User: The target is a DUF3263-like protein from Pontimonas: MSPFAAGAVPPHDSDHTSSSALSDDDISLLECEREVWGAGAMKEQVVFERFGLSLPVYYQRLYRVCHSQAALEYDSALVHHILDTADQVTTQRLAKTLRREGR

The starting binder is a nanobody: QVQLQESGGGLVQAGDSLRLSCAASGRTYLIQLMGWFRQAPGKEREFVAGIISGSDNTHYADFVKGRFTISRDNVKNTVYLQMNSLKPEDTAVYYCAADTGPPSDSDLVEFDYWGQGTQVTVSS

Predicted structure:
């Protein structure tokens, strides 16, 4: 007896990281970030329309993907750019916070 | 979402070294920045050191002056504060903290999660 049809997807195939492959969802996140790079206000709309996600949740998932070896093998330049940008933003936020509190 | 637990505090003599540990658990991929703060009795809590999750970039308060080093073990999801050449002025409760906000150049860092603290006492 087949599970509904020949195309059935397991209902909760847990996220298991493999150094040999990214899931289709993982690739979609990486390619979306490449596509919306610098899109400003349009980024939030594109992300919501494509994934149904808020930006905080989108970046949470994107960063999880970027910390895998499989993502580095897929496109190391893209992964490094994403992580370097996050680093720069966090560094600027910390510097601003420390300057304000330390005046 | 994220839980932080410090360890490694204690009573030491001036000039000694001590290594603090902060183990992170839960949704650790949310962490953008981990840091150490300290608070001596009657004083405000102050920043000691921080490490950015996306890189090895580190930041130190001026009073550290090369005596402390922050580092991270990604396998254990643990951040360390190696404290060398300790002085009585370093006596405080040391807190681990994490910032989990999305990246934005318009926001200040808001440390969303805190450990319960570990006491460091440096006698002369």

How does it sit?

Reply: It lies against the target's helices. CDR1 meets target Gln60, Tyr63 and Arg64, CDR2 meets target Asp87 and Thr90, and CDR3 reaches both target Pro56 and the stretch from Arg93 to Arg100. Numbering is sequential along each chain, not by an antibody scheme. All structures and binding outcomes here are computed, not measured.

User: The first trial is Tyr29Gln/Leu33Gly/Gly101Asn. In CDR1, Tyr29 touches target Gln60 and Arg64, and Leu33 touches target Leu94; Gly101 in CDR3 has no steady partner. Does the binder become less sticky?

Reply: Yes, it is predicted to be far less sticky, with no reliable pose. Stripping two large contact side chains may be the cause.

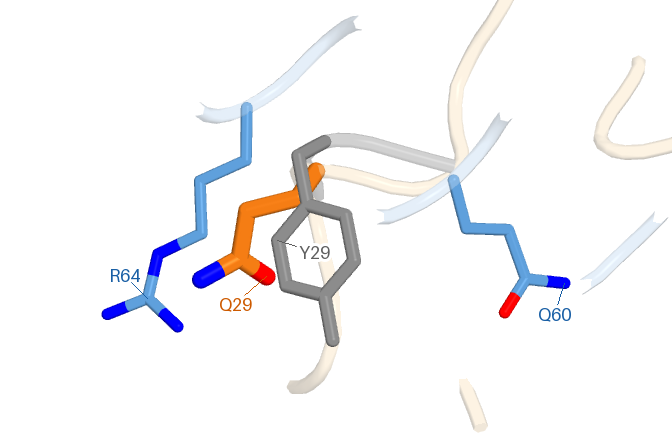
Tyr29Gln overlaid on the earlier pose near target Gln60 and Arg64, with the old side chain gray, the new orange and target residues blue. Each close-up shows one of several predicted models, with close polar atoms joined by dashes; the text goes by what most predictions agree on, which may be fewer bonds.

User: Ile52 in CDR2 rests against target Asp87 and Thr90, while CDR3's Ser104 and Asp105 make little or no contact. Is Ile52Leu/Ser104Asn/Asp105Gln a weaker or stronger partner?

Reply: Neither, by prediction. Leu52 keeps the same partners, suggesting that either aliphatic shape fits.

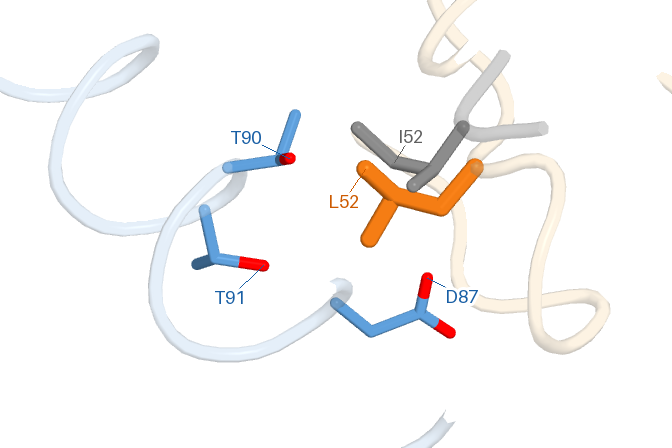
Ile52Leu beside target Asp87, Thr90 and Thr91.

User: In CDR3, Asp107 grazes target Arg93, while Leu108 makes a backbone hydrogen bond to it and touches target Lys96, Thr97 and Arg100. Is Asp107Pro/Leu108Pro worse than the current lead?

Reply: Yes, predicted binding is far worse, and no convincing pose emerges. Consecutive prolines probably distort the loop.

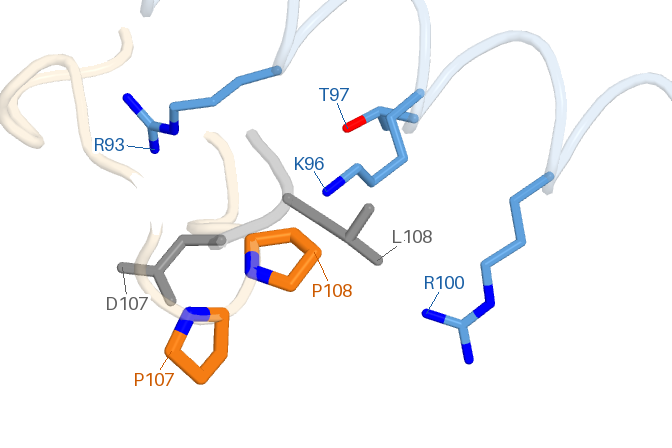
Asp107Pro/Leu108Pro overlaid on the earlier pose near target Arg93, Lys96, Thr97 and Arg100.

User: Tyr29Phe/Gly101Leu changes the ring against target Gln60 and Arg64, and the unengaged glycine. Is it less sticky?

Reply: No, about equally sticky in the model. The pose shifts, Phe29 keeps both partners and Leu101 reaches target Tyr63. The tyrosine hydroxyl seems dispensable here.

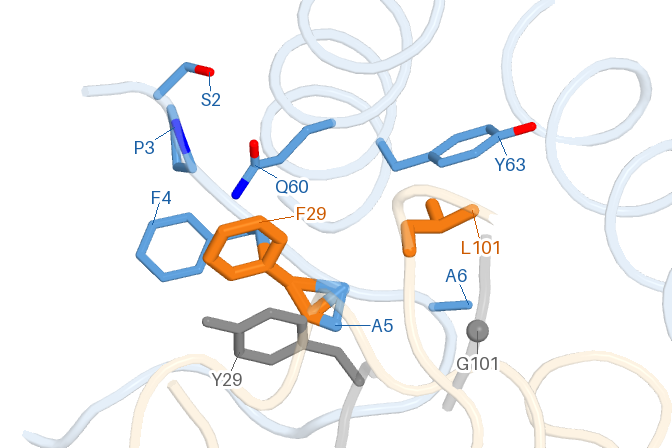
Tyr29Phe/Gly101Leu with target Gln60, Tyr63 and Ser2 through Ala6.

User: His59Tyr/Asp107Asn/Val109Arg changes the lightly engaged Asp107 and two residues touching target Leu94, CDR2's His59 and CDR3's Val109. Weaker or stronger?

Reply: Much weaker, the prediction suggests, with no dependable pose. Val109 also lies against target Arg93, so an arginine there may be crowded and repelled.

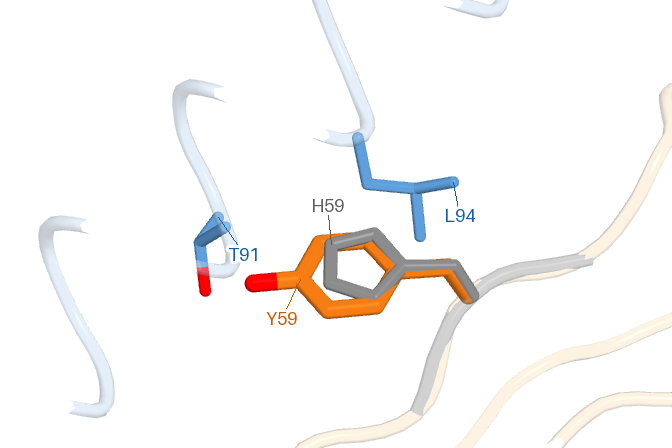
His59Tyr overlaid on the earlier pose near target Thr91 and Leu94.

User: Gly54 in CDR2 and Ser106 in CDR3 lack steady contacts. Does Gly54Tyr/Ser106Asp bind worse?

Reply: No, it is computed to be roughly equivalent. Tyr54 meets target His80, Leu83, Asp84 and Asp87, while Asp106 brushes target Lys96. The added contacts bring no evident benefit, and the starting design remains the current lead.

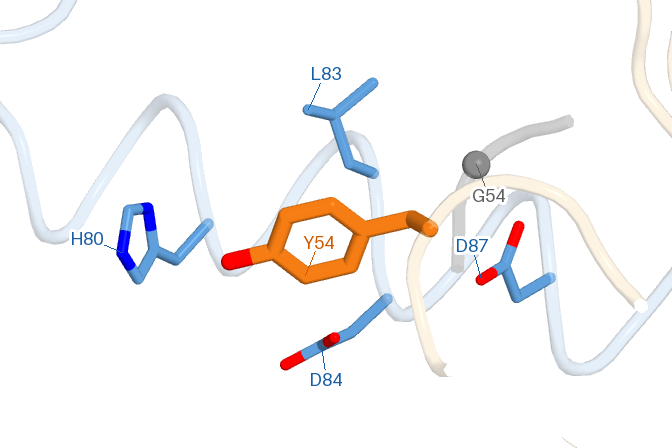
Gly54Tyr beside target His80, Leu83, Asp84 and Asp87.

User: Gln32 in CDR1 touches target Tyr63, and Pro102 in CDR3 touches target Pro56. Does Gln32Arg/Pro102Ile make the binder less sticky?

Reply: No, it is predicted to be stickier and becomes the current lead. Arg32 forms a salt bridge with target Asp87 and touches Thr90, while Ile102 spans target Pro56 and Gln60. Binder Gly101 gains a backbone hydrogen bond to target Tyr63, though binder Ser55 and Leu108 lose hydrogen bonds. Charge pairing and a less constrained loop may both help.

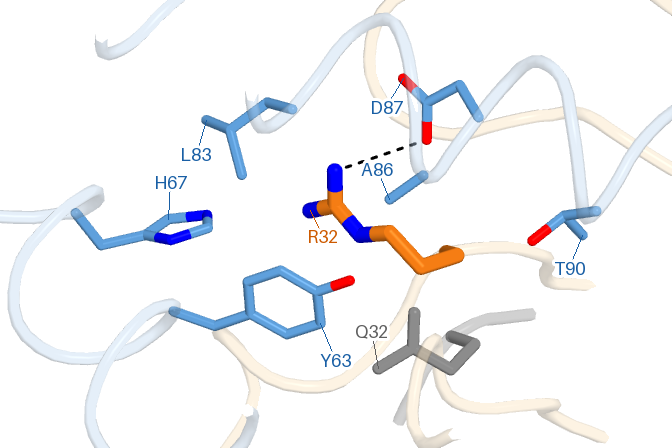
Gln32Arg among target Tyr63, His67, Asp87 and Thr90.

User: Arg32His/Leu33Gln/Leu108Phe alters that bridge, the leucine on target Thr90 and Leu94, and the leucine on target Lys96, Thr97 and Arg100. Weaker or stronger?

Reply: Far weaker in the model, without a credible pose. Losing the charge and putting a polar group against target Leu94 are plausible causes.

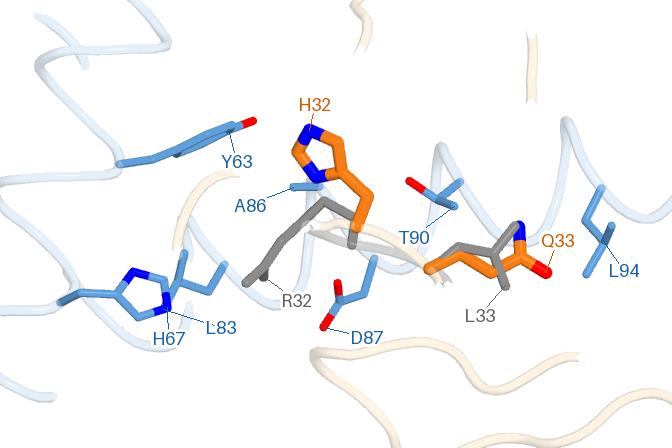
Arg32His/Leu33Gln overlaid on the earlier pose near target Asp87, Thr90 and Leu94.

User: Binder Tyr29 now lies against target Tyr63, Arg64 and His67, and Ile102 against target Pro56 and Gln60. Is Tyr29Thr/Ile102Trp worse?

Reply: Yes, far worse by prediction. Thr29 has no steady contact, Trp102 only grazes target Arg93, and the binder loses its Arg32 bridge and Gly101 bond. Threonine may be too short and tryptophan too bulky.

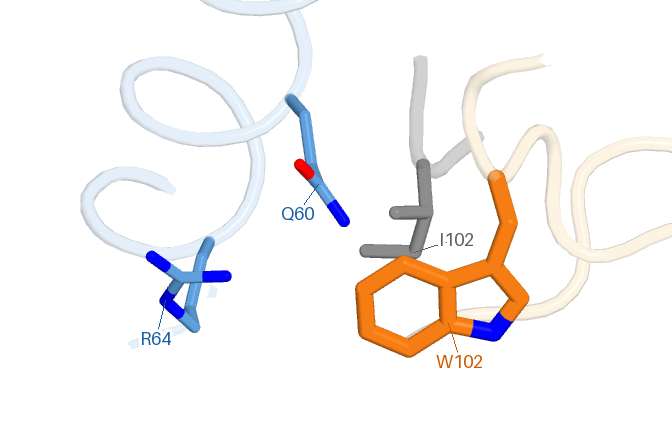
Ile102Trp near target Gln60 and Arg64, with the old binder overlaid on the new pose.

User: Arg32Gln/Ile102Pro/Pro103Tyr undoes both accepted mutations and replaces a CDR3 proline touching target Tyr59. Is it less sticky?

Reply: Yes, it is expected to be less sticky. Tyr103 still touches target Tyr59, but Pro102 moves to target Tyr63, Ala86 and Val89. Losing the Arg32 bridge and Gly101 bond may explain the decline.

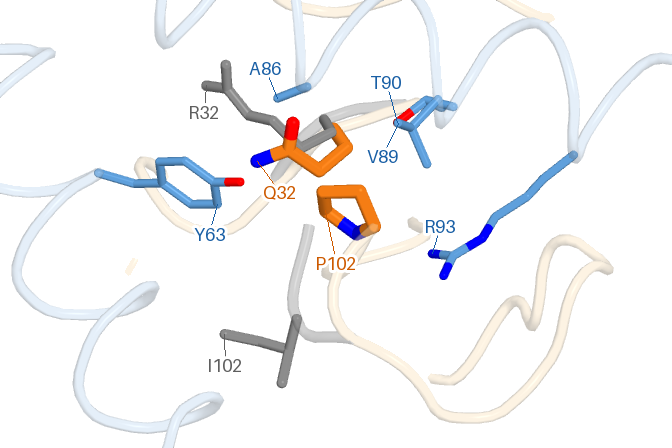
Arg32Gln/Ile102Pro near target Tyr63, Ala86, Val89 and Thr90, with the old binder overlaid on the new pose.

User: Arg32Gln/Gly54Asn changes two partners of target Asp87, the bridging arginine and a glycine now bonded through its backbone. Weaker or stronger?

Reply: Apparently neither, as modelled. The bridge and Gly101 bond go, but Asn54 hydrogen-bonds to target His67 and Asp87, and binder Ser55 also bonds to that aspartate. This network may compensate.

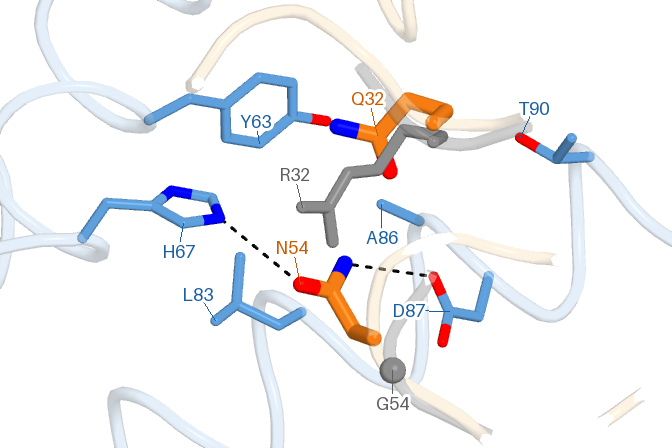
Arg32Gln/Gly54Asn among target His67, Leu83, Asp87 and Thr90.

User: Arg27Tyr/Tyr29Ala/Ile102Thr replaces a CDR1 arginine skimming target Gln60, the ring on target Tyr63, Arg64 and His67, and the isoleucine on target Pro56 and Gln60. Is binding worse?

Reply: Yes, it is predicted to be much worse. Tyr27 reaches target Arg64, but Ala29 retains only target His67, and Thr102 only target Pro56. The smaller side chains probably cover this helix poorly.

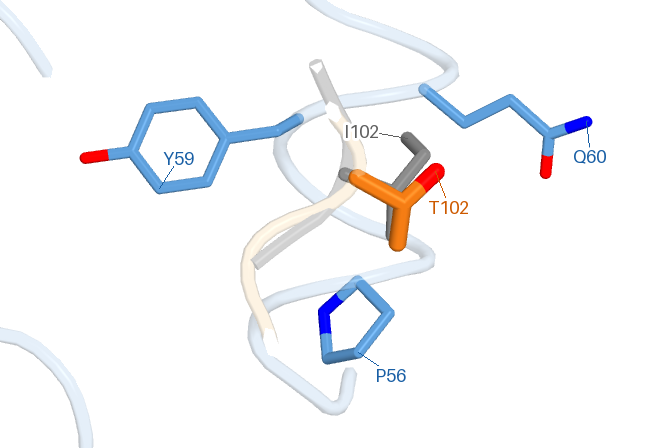
Ile102Thr beside target Pro56, Tyr59 and Gln60.

User: Tyr29Ser/Asp107Val removes the same ring and an aspartate now salt-bridged to target Lys96. Does stickiness fall?

Reply: Yes, sharply in the prediction. Ser29 touches only target His67, and Val107 makes a backbone hydrogen bond to target Arg93. That probably cannot replace the lost packing and charge pair.

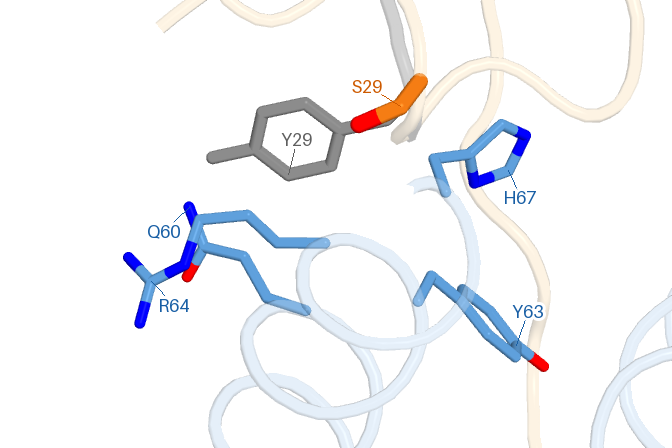
Tyr29Ser beside target Gln60, Tyr63, Arg64 and His67.

User: Tyr29Arg/Asp107Gly changes those same contact residues. Is it a weaker or stronger partner?

Reply: Far weaker, as computed, with no trustworthy pose. Target Arg64 may repel Arg29, and glycine cannot form the salt bridge.

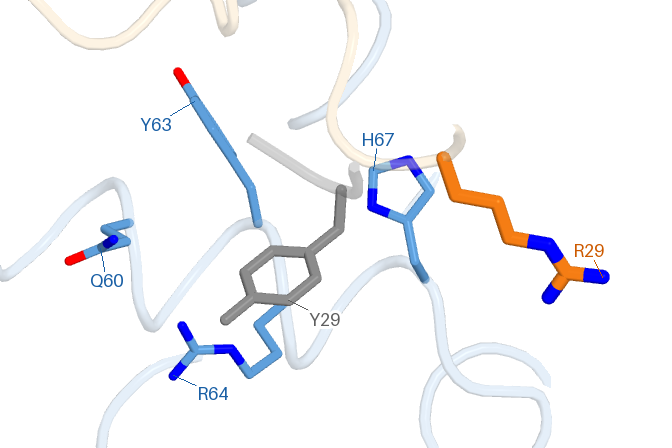
Tyr29Arg with target Gln60, Tyr63, Arg64 and His67.

User: Met34 in CDR1 has no steady contact, Ser55 in CDR2 brushes target Asp87, and Leu108 rests on target Lys96, Thr97 and Arg100. Is Met34Val/Ser55Arg/Leu108Phe worse than the current lead?

Reply: No, predicted binding is better, making it the current lead. Phe108 keeps the same partners, and neither Val34 nor Arg55 steadily touches the target. Binder Ile52 gains target Thr91, while Arg32 leaves target Thr90. The ring may cover the long lysine and arginine stems better, though the three mutations' effects cannot be separated.

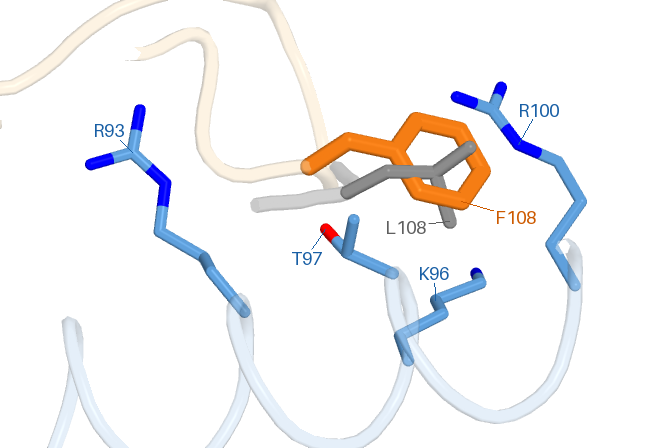
Leu108Phe beside target Arg93, Lys96, Thr97 and Arg100.

User: Tyr29Glu/Arg32Thr/Tyr113Arg changes the ring by target Tyr63, the bridge to target Asp87 and an unengaged CDR3 tyrosine. Is it less sticky?

Reply: Yes, far less in the model. The pose shifts, Glu29 keeps only target Arg64, Thr32 skims target Thr90 and Arg113 stays unengaged. Losing both CDR1 anchors is the likely cause.

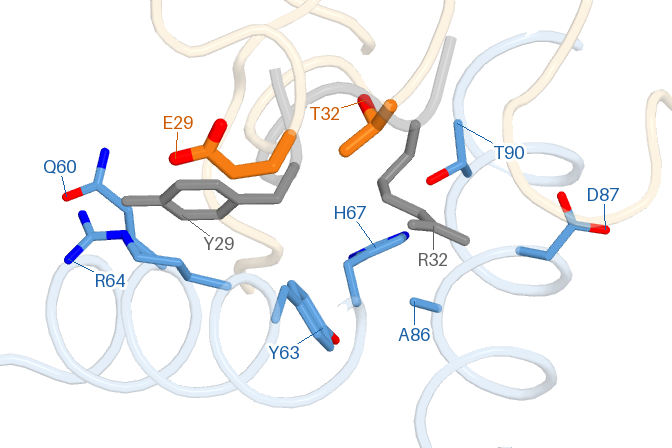
Tyr29Glu/Arg32Thr among target Tyr63, Arg64, His67, Asp87 and Thr90.

User: Tyr29Phe/Arg32Gln/Phe108Leu changes those two CDR1 residues and the ring on target Lys96, Thr97 and Arg100. Weaker or stronger?

Reply: Much weaker, by prediction. In a shifted pose, Phe29 moves to target Gln60, Gln32 hydrogen-bonds to target Ala86 and Thr90, and Leu108 keeps the ring's partners. Each residue is tolerated in an earlier design, so the combination may be responsible, with both the Arg32 bridge and Gly101 bond lost.

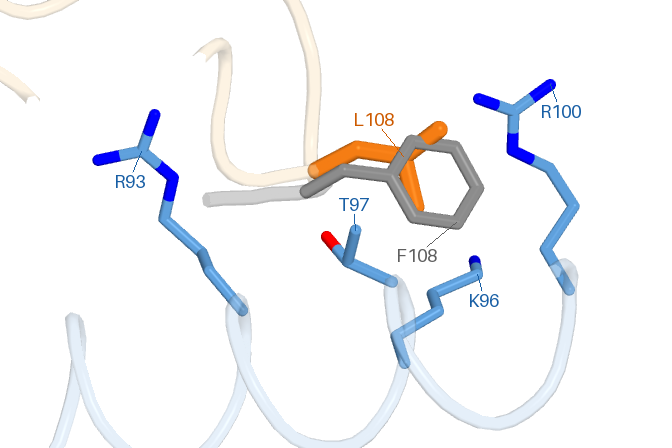
Phe108Leu beside target Arg93, Lys96, Thr97 and Arg100.

User: Leu30 in CDR1 touches target Gln60. In CDR3, Thr100 grazes target Thr90, and Val109 contacts target Arg93, Leu94 and Thr97. Is Leu30Tyr/Thr100Asn/Val109Lys worse?

Reply: Yes, computed binding is far worse, with no reliable pose. As with Val109Arg, a long positive side chain may suit this site poorly, though neither trial isolates it.

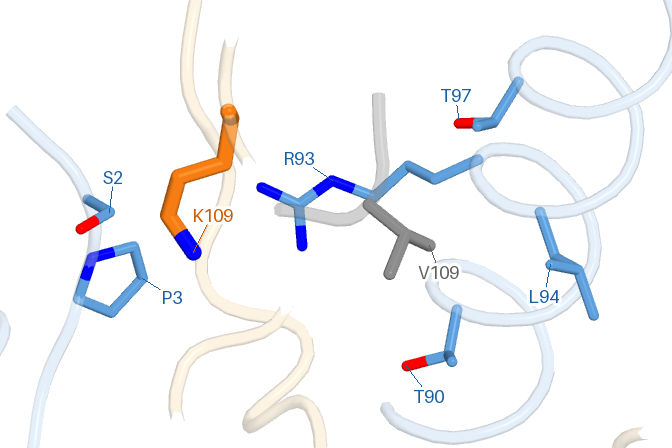
Val109Lys overlaid on the earlier pose near target Arg93, Leu94 and Thr97.

User: Ile102Pro/Phe108Leu replaces the isoleucine on target Pro56 and Gln60 and the ring on target Lys96, Thr97 and Arg100. Does the binder become less sticky?

Reply: Yes, it is predicted to be far less sticky. Leu108 keeps those partners, while Pro102 touches target Pro56 and Tyr59. The Gly101 bond and Arg32 bridge vanish although neither residue changes, suggesting that proline may alter how the binder seats.

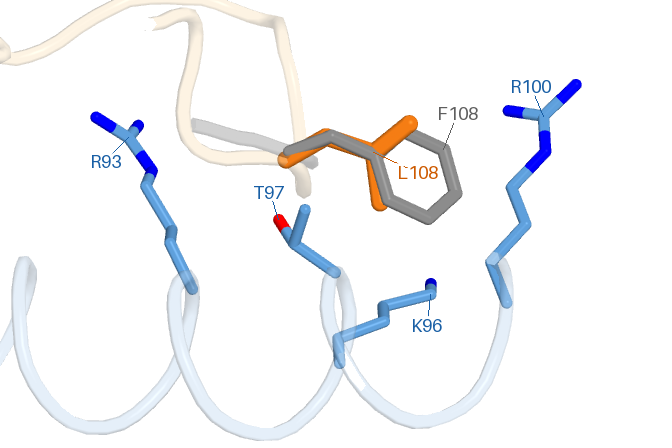
Phe108Leu with target Arg93, Lys96, Thr97 and Arg100.

User: Which design is best overall?

Reply: The one carrying Gln32Arg/Met34Val/Ser55Arg/Pro102Ile/Leu108Phe: QVQLQESGGGLVQAGDSLRLSCAASGRTYLIRLVGWFRQAPGKEREFVAGIISGRDNTHYADFVKGRFTISRDNVKNTVYLQMNSLKPEDTAVYYCAADTGIPSDSDFVEFDYWGQGTQVTVSS

It is predicted to bind far better than the start, with moderate confidence in the modelled interface.

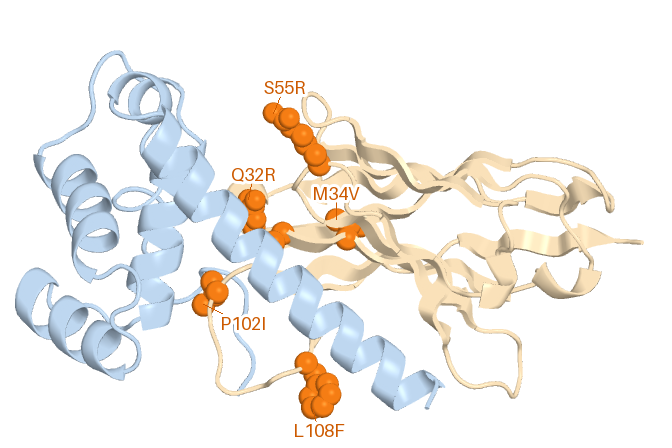
The final complex, with the target pale blue, the binder pale orange and side chains that differ from the start as orange spheres.

User: What does this target want from a binder?

Reply: The predictions favor coverage of two helical stretches, though every trial combines mutations, so individual preferences are inferred. On one stretch, they favor binder Tyr29 against target Tyr63, Arg64 and His67, and Ile102 against target Pro56 and Gln60, with the binder's Gly101 backbone bonded to target Tyr63.

On the other, they favor polar partners for charged residues: binder Arg32 for target Asp87, or possibly a hydrogen-bond network around Asn54, and binder Asp107 for target Lys96. They also favor aliphatic Leu33 and Val109 around target Leu94, isoleucine or leucine at binder position 52, and a large hydrophobic residue such as Phe108 across target Lys96, Thr97 and Arg100.

In the binder, they argue against small or charged residues at 29, glycine or glutamine at 33, proline, threonine or tryptophan at 102, paired prolines at 107 and 108, and positive charge at 109.